# Side-chain choices in a minibinder for succinate dehydrogenase assembly factor 2

The target is succinate dehydrogenase assembly factor 2 from Algiphilus, or possibly one domain of it. Its binding site is mostly helical, with a few loop residues, and an 89-residue minibinder meets it chiefly through the binder's third and fourth helices. Nothing here is measured: every structure and every outcome is computed.

Target sequence: MRRYTGRMTDTSIPRELRWRLRRGMKELDLVLTRWAEDCYAEASDESRQAFHALLDQEDPDLWSWLMGYRPPPPGVIADMIDDLRRYR

Starting binder: SKAVKKAVKKFLKVMKKLAGNDKDLKKLHKEAKKFFKKVKKAGASLDDPNDPNARKYIRKVLDFVREFDDLGGPGVEELEDAFFEILFQ

The two are predicted to dock like this:
Amino acid sequence: MRRYTGRMTDTSIPRELRWRLRRGMKELDLVLTRWAEDCYAEASDESRQAFHALLDQEDPDLWSWLMGYRPPPPGVIADMIDDLRRYR
Amino acid sequence: SKAVKKAVKKFLKVMKKLAGNDKDLKKLHKEAKKFFKKVKKAGASLDDPNDPNARKYIRKVLDFVREFDDLGGPGVEELEDAFFEILFQ
């Protein structure tokens, strides 16, 4: 592991969540995985549930929302998309 | 678009800064510059939802980030931030 920052990438998220993050679209996987590794363990229950709801969506929808090609459904999905786009 | 072009310039600057004097990382930076020159010459748009090549170009940029990390590049998280700036205009 090249990271020495103490990031929670190795142990902080459930193994089942990590499997769901491997969707086959590398650019999407990076966006989702980076937020999950950095934020999931410390997120509220509501935010974790919203993230799971986001992962139930189809990859083309997720990508379109993240890129800003079209708006996400209002509510928890839109809030999570905003969080993912802002996380830096 | 202008915003994407600005983000690409920033990505290349960050990669050059992080590469420092490492010859393999400097070679990778030169390859990335060459790639973005090709994208610009082809008239491609990274932010056009109807351009079937947009995702391919984005994936290639991600490949540069991954190879930078694989070669032991320092501060890859800063390079990832610059990559996301290209994506999320």

Each candidate is made from the best design so far, the incumbent, and compared with it.

1. What is your call on p.Glu80Gln with p.Phe84Leu: keep, cut or indifferent? Indifferent; predicted binding is flat, and the incumbent stays. On binder helix 4, Gln80 replaces a salt bridge to target Arg34 with a hydrogen bond and rests against target Leu30. Leu84 still reaches Arg34 but loses the phenyl ring's contact with target Leu30 and Val31. Binder Arg66 also settles against target Lys26, so gains and losses may offset one another.

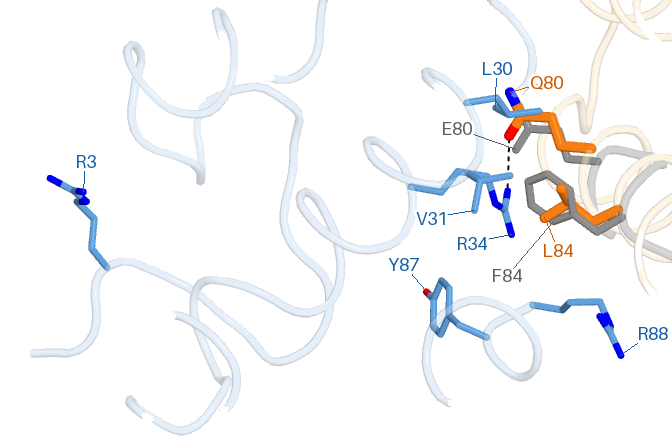
The p.Glu80Gln and p.Phe84Leu mutations near target Leu30, Val31 and Arg34, with old side chains gray, new ones orange and target residues blue. Each close-up shows one of several predicted models, with close polar atoms joined by dashes; the discussion ignores those that don't recur across predictions.

2. Would you expect the candidate with p.Gly73Tyr and p.Phe84Gln to bind less or more avidly than the incumbent? Far less avidly, by prediction, with no reliable placement on the target. Binder Gly73 lies in a loop without lasting target contact, while Phe84 covers target Leu30, Val31 and Arg34. A polar amide may suit that patch poorly, or the loop may need glycine's flexibility; the pair cannot tell us which.

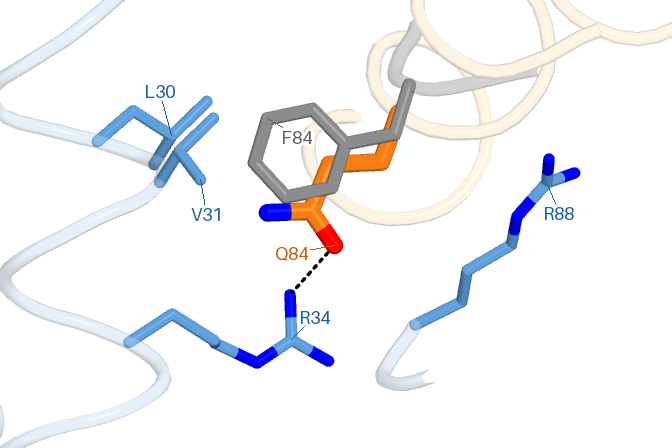
The p.Phe84Gln mutation beside target Leu30, Val31 and Arg34.

3. If the binder carries p.Leu87Tyr, does binding get stronger? No, it is predicted to weaken sharply. Leu87, on binder helix 4, nestles against target Trp63 and Met67. Tyrosine is longer, more rigid and tipped with a hydroxyl, so it may not fit, though no trustworthy complex emerges to confirm this.

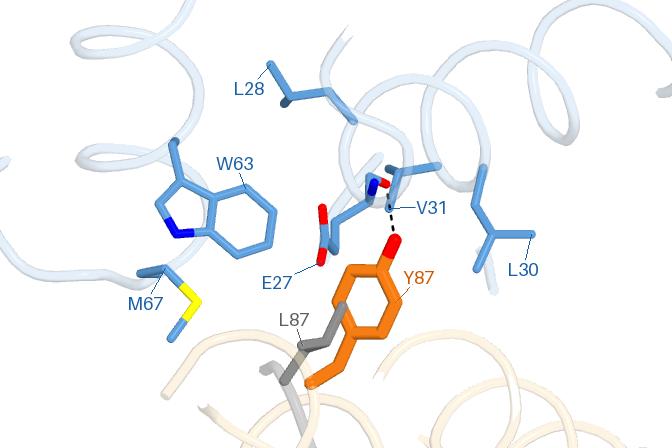
The p.Leu87Tyr mutation with target Val31, Trp63 and Met67.

4. Gain, loss or no change from p.Glu77Arg? A large predicted gain, and this candidate becomes the incumbent. Glu77, on binder helix 4, pairs with target Arg7. Arginine instead forms a salt bridge with target Asp38 and lies along target Arg34, while binder Glu80 picks up contact with target Leu30. The new pairing and packing apparently outweigh the repulsion between neighboring arginines.

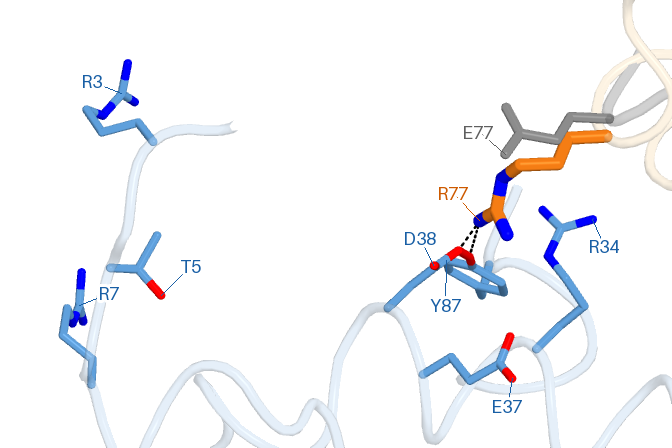
The p.Glu77Arg mutation among target Arg7, Arg34, Glu37 and Asp38.

5. Does the p.Phe83Gly candidate retain less affinity than the incumbent? Yes, it is predicted to retain far less, and its position on the target becomes uncertain. Binder Phe83 leans on target Leu30. Glycine removes that nonpolar surface and may also loosen helix 4.

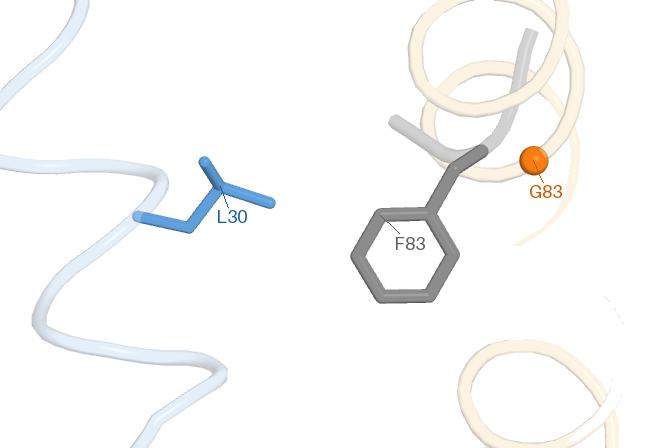
The p.Phe83Gly mutation opposite target Leu30.

6. Keep, cut or indifferent for p.Arg55Tyr with p.Phe84Ile? Indifferent; computed binding hardly moves, and neither mutation is carried forward. On binder helix 3, Tyr55 keeps arginine's contacts with target Met25 and Trp63 and adds packing and a hydrogen bond with target Glu27. Binder Ile84 holds target Leu30 but lets go of Val31 and Arg34. A gain at one position could be masking a loss at the other.

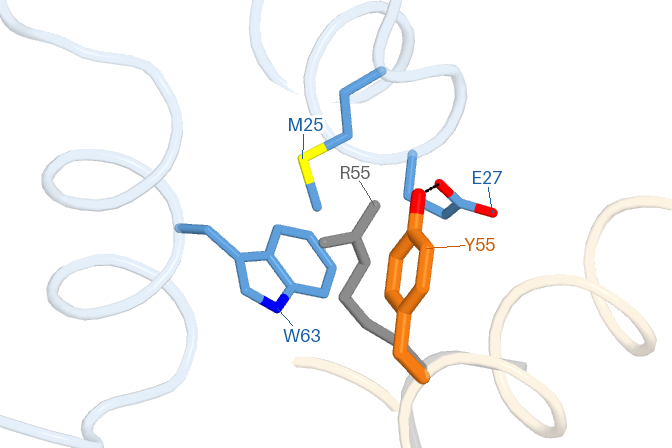
The p.Arg55Tyr mutation near target Met25, Glu27 and Trp63.

7. Can you tell whether the p.Arg55Gln candidate binds less or more avidly? About equally avidly, as modelled, so the incumbent stands. Binder Gln55 stays against target Met25 but no longer reaches Trp63, which suggests that arginine's contact with that ring brings little net benefit.

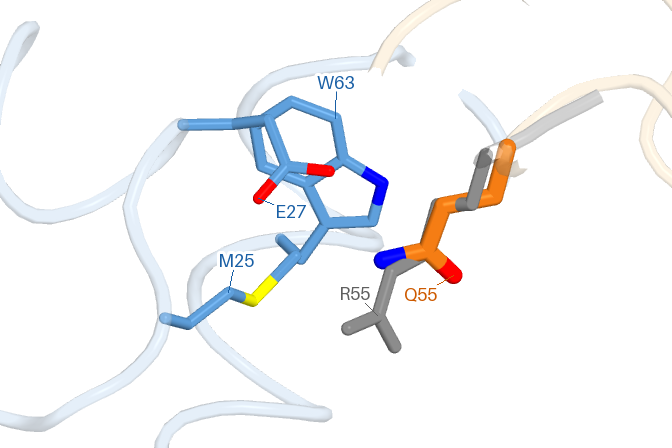
The p.Arg55Gln mutation with target Met25, Glu27 and Trp63.

8. Would p.Glu80Asp strengthen binding? No, predicted binding is much weaker. Binder Asp80 still touches target Leu30, but the salt bridge to target Arg34 disappears. The charge is unchanged and the side chain is one methylene shorter, so reach is the likely problem.

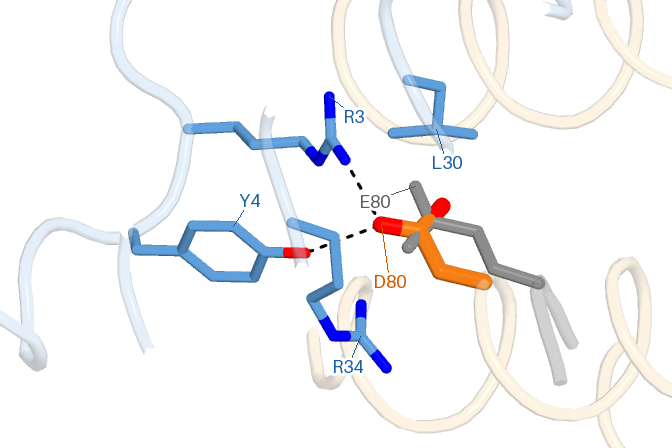
The p.Glu80Asp mutation beside target Leu30 and Arg34.

9. Do p.Arg59Ser and p.Arg66Glu together bring gain, loss or no change? A predicted gain, and both pass into the new incumbent. On binder helix 3, Ser59 gives up arginine's packing against target Lys26 and Glu27, and exchanges the Glu27 salt bridge for a hydrogen bond. At binder position 66, a positive charge close to Lys26 becomes a negative one that pairs with it. Turning repulsion into attraction is a plausible cause, but neither mutation is tested alone.

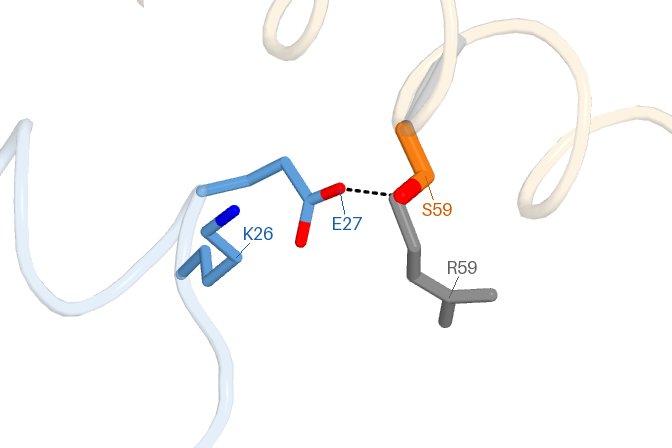
The p.Arg59Ser mutation next to target Lys26 and Glu27.

10. Is less affinity left after p.Ser59Val with p.Phe88Ala? Yes, far less in the prediction, which finds no dependable bound arrangement. Valine lacks the hydroxyl that binder Ser59 can offer target Glu27. Alanine removes the ring of Phe88, which sits in the binder's terminal loop against target Val31, Leu66 and Arg85. Either loss, or both, could be responsible.

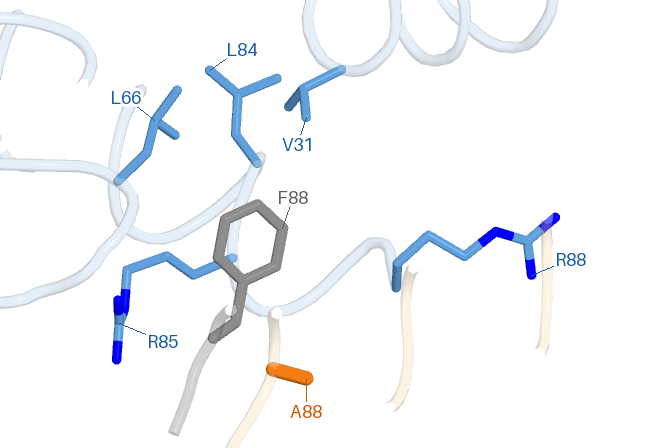
The p.Phe88Ala mutation among target Val31, Leu66 and Arg85.

11. How do you call p.Arg77Gln: keep, cut or indifferent? Cut; predicted binding worsens greatly. Binder Gln77 makes a backbone hydrogen bond with target Arg34 but loses the packing there and the salt bridge to target Asp38. Binder Ile58 gains contact with target Met67, apparently too little to compensate. This suggests that position 77 benefits from arginine itself, beyond the mere removal of glutamate.

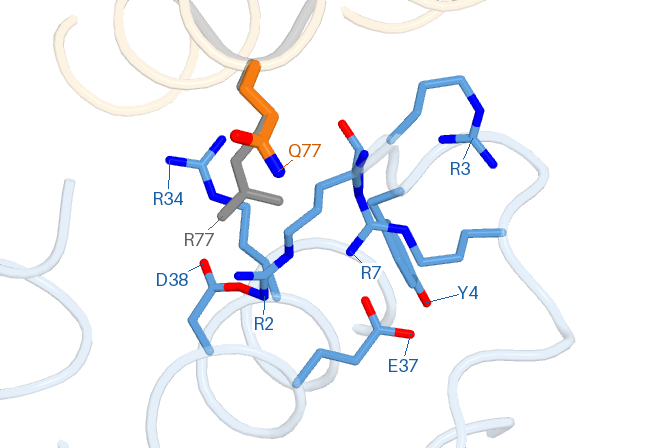
The p.Arg77Gln mutation with target Arg34, Glu37 and Asp38.

12. Does the p.Leu87Val candidate bind less or more avidly than the incumbent? Less avidly, by computation. The shorter Val87 of the binder keeps target Met67 but falls short of Trp63. Binder Arg55 also leaves Trp63, while binder Ile58 meets Met67. Taken with the tyrosine result, this points to a space that suits leucine's size and shape.

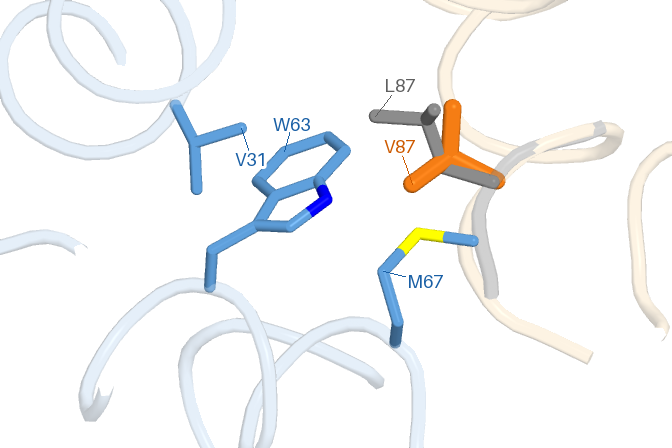
The p.Leu87Val mutation near target Trp63 and Met67.

13. If the binder carries p.Arg55Met, does it hold the target more strongly? Yes, predicted binding strengthens, making this the incumbent. In the preceding incumbent, binder Arg55 touches target Met25 and Trp63 and forms a salt bridge with Glu27. Methionine forfeits the bridge but lies against Met25, Glu27 and Trp63 alike. A flexible nonpolar chain probably fits this surface better than charged arginine or polar glutamine does.

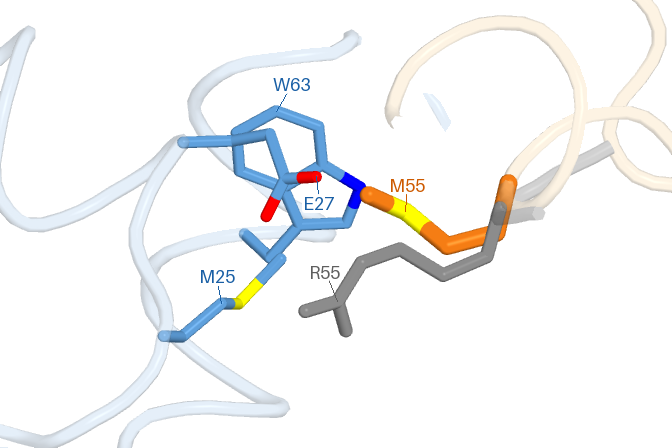
The p.Arg55Met mutation beside target Met25, Glu27 and Trp63.

14. Gain, loss or no change from p.Asp63Leu? A predicted loss. Asp63, on binder helix 3, forms a salt bridge with target Lys26, whereas leucine only grazes that residue. The lost attraction seems to go unrepaid by nonpolar contact.

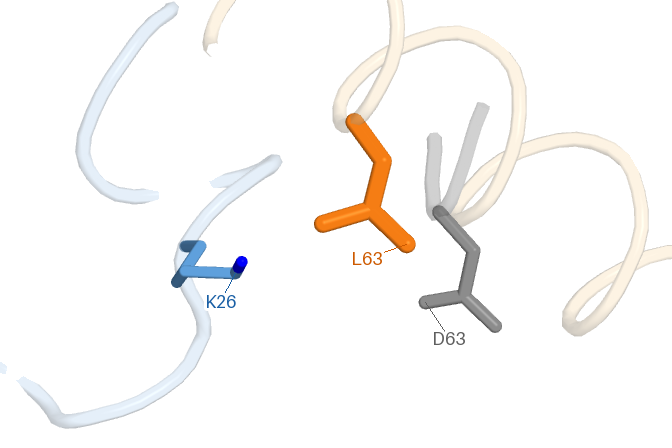
The p.Asp63Leu mutation opposite target Lys26.

15. Does the p.Glu85Asp candidate retain less affinity? No, its expected affinity is about the same, and the incumbent remains. Glu85, on binder helix 4, has no regular partner on the target, while Asp85 forms a salt bridge with target Arg88. The contacts do not explain why this brings no benefit.

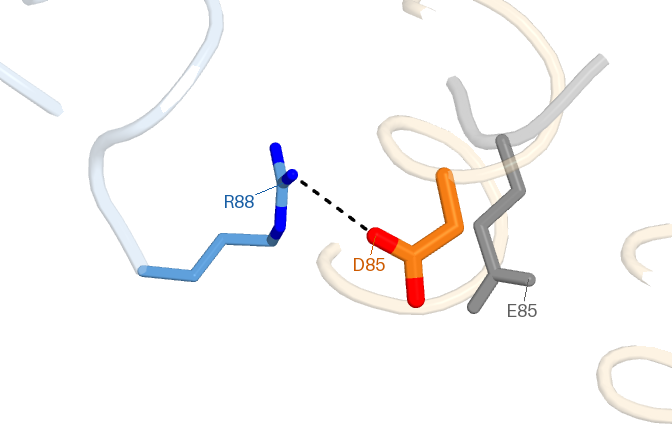
The p.Glu85Asp mutation with target Arg88.

16. And your verdict on p.Asp69Glu: keep, cut or indifferent? Indifferent; modelled binding is level, so Asp69 stays. Neither acid at this position on binder helix 3 engages the target consistently, which is presumably why length matters little.

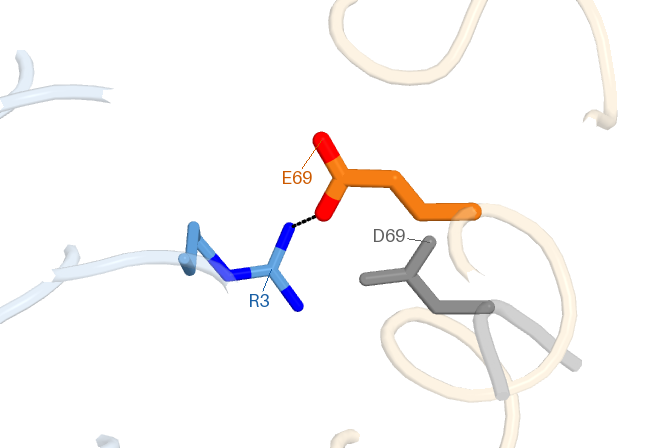
The p.Asp69Glu mutation with target Arg3.

17. With p.Phe83Met and p.Phe84Met, is the binder less or more avid? Much less avid, according to the prediction. Binder Met83 scarcely reaches target Leu30, and Met84 keeps target Leu30, Val31 and Arg34 but loses Arg88. Binder Leu87 comes away from target Trp63 and Met67, although binder Ile58 and Phe88 now touch Met67. The rings may help seat helix 4 as a whole, but their separate shares are unknown.

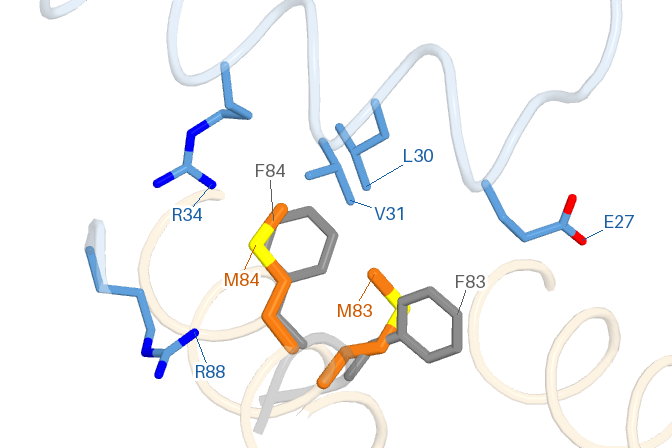
The p.Phe83Met and p.Phe84Met mutations near target Leu30, Val31, Arg34 and Arg88.

18. Would binding get stronger with p.Phe84Asp? No, it is predicted to weaken severely, leaving no credible complex. Binder Phe84 rests on target Leu30, Val31, Arg34 and Arg88. Those arginines might seem to invite an acid, but burying a charge beside leucine and valine is probably too costly.

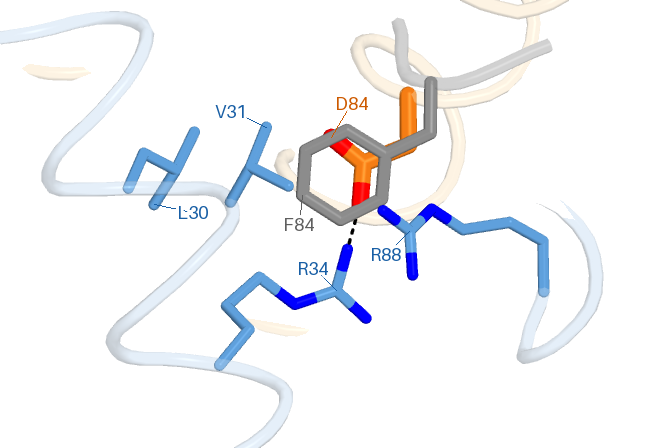
The p.Phe84Asp mutation among target Leu30, Val31, Arg34 and Arg88.

The best design overall is candidate 13, which carries p.Arg55Met, p.Arg59Ser, p.Arg66Glu and p.Glu77Arg. It is predicted to bind far better than the start, and its interface is modelled with confidence.

Final binder: SKAVKKAVKKFLKVMKKLAGNDKDLKKLHKEAKKFFKKVKKAGASLDDPNDPNAMKYISKVLDFVEEFDDLGGPGVRELEDAFFEILFQ

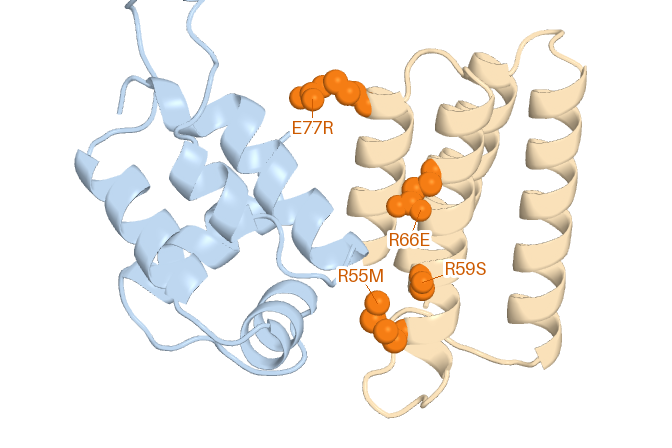
The whole final complex, with the target pale blue, the binder pale orange and side chains that differ from the start as orange spheres.

The predictions favor a nonpolar binder face along helix 4 and the loop after it: Phe83 against target Leu30, Leu87 against target Trp63 and Met67, and probably Phe88 against target Val31, Leu66 and Arg85. Binder position 84 suits phenylalanine, with leucine and isoleucine tolerated in paired mutations. On helix 3, Met55 is favored over the target's Met25 and Trp63.

Around that face, they favor complementary charges with enough reach: binder Arg77 for target Glu37 and Asp38, binder Glu80 for target Arg34, and binder Asp63 and Glu66 for target Lys26. The support for Glu66 comes jointly with binder Ser59, which hydrogen-bonds to target Glu27.

In the binder, the predictions argue against glycine at 83, an acid at 84, methionines at both, tyrosine or valine at 87, shortening Glu80, and neutralizing Arg77 or Asp63.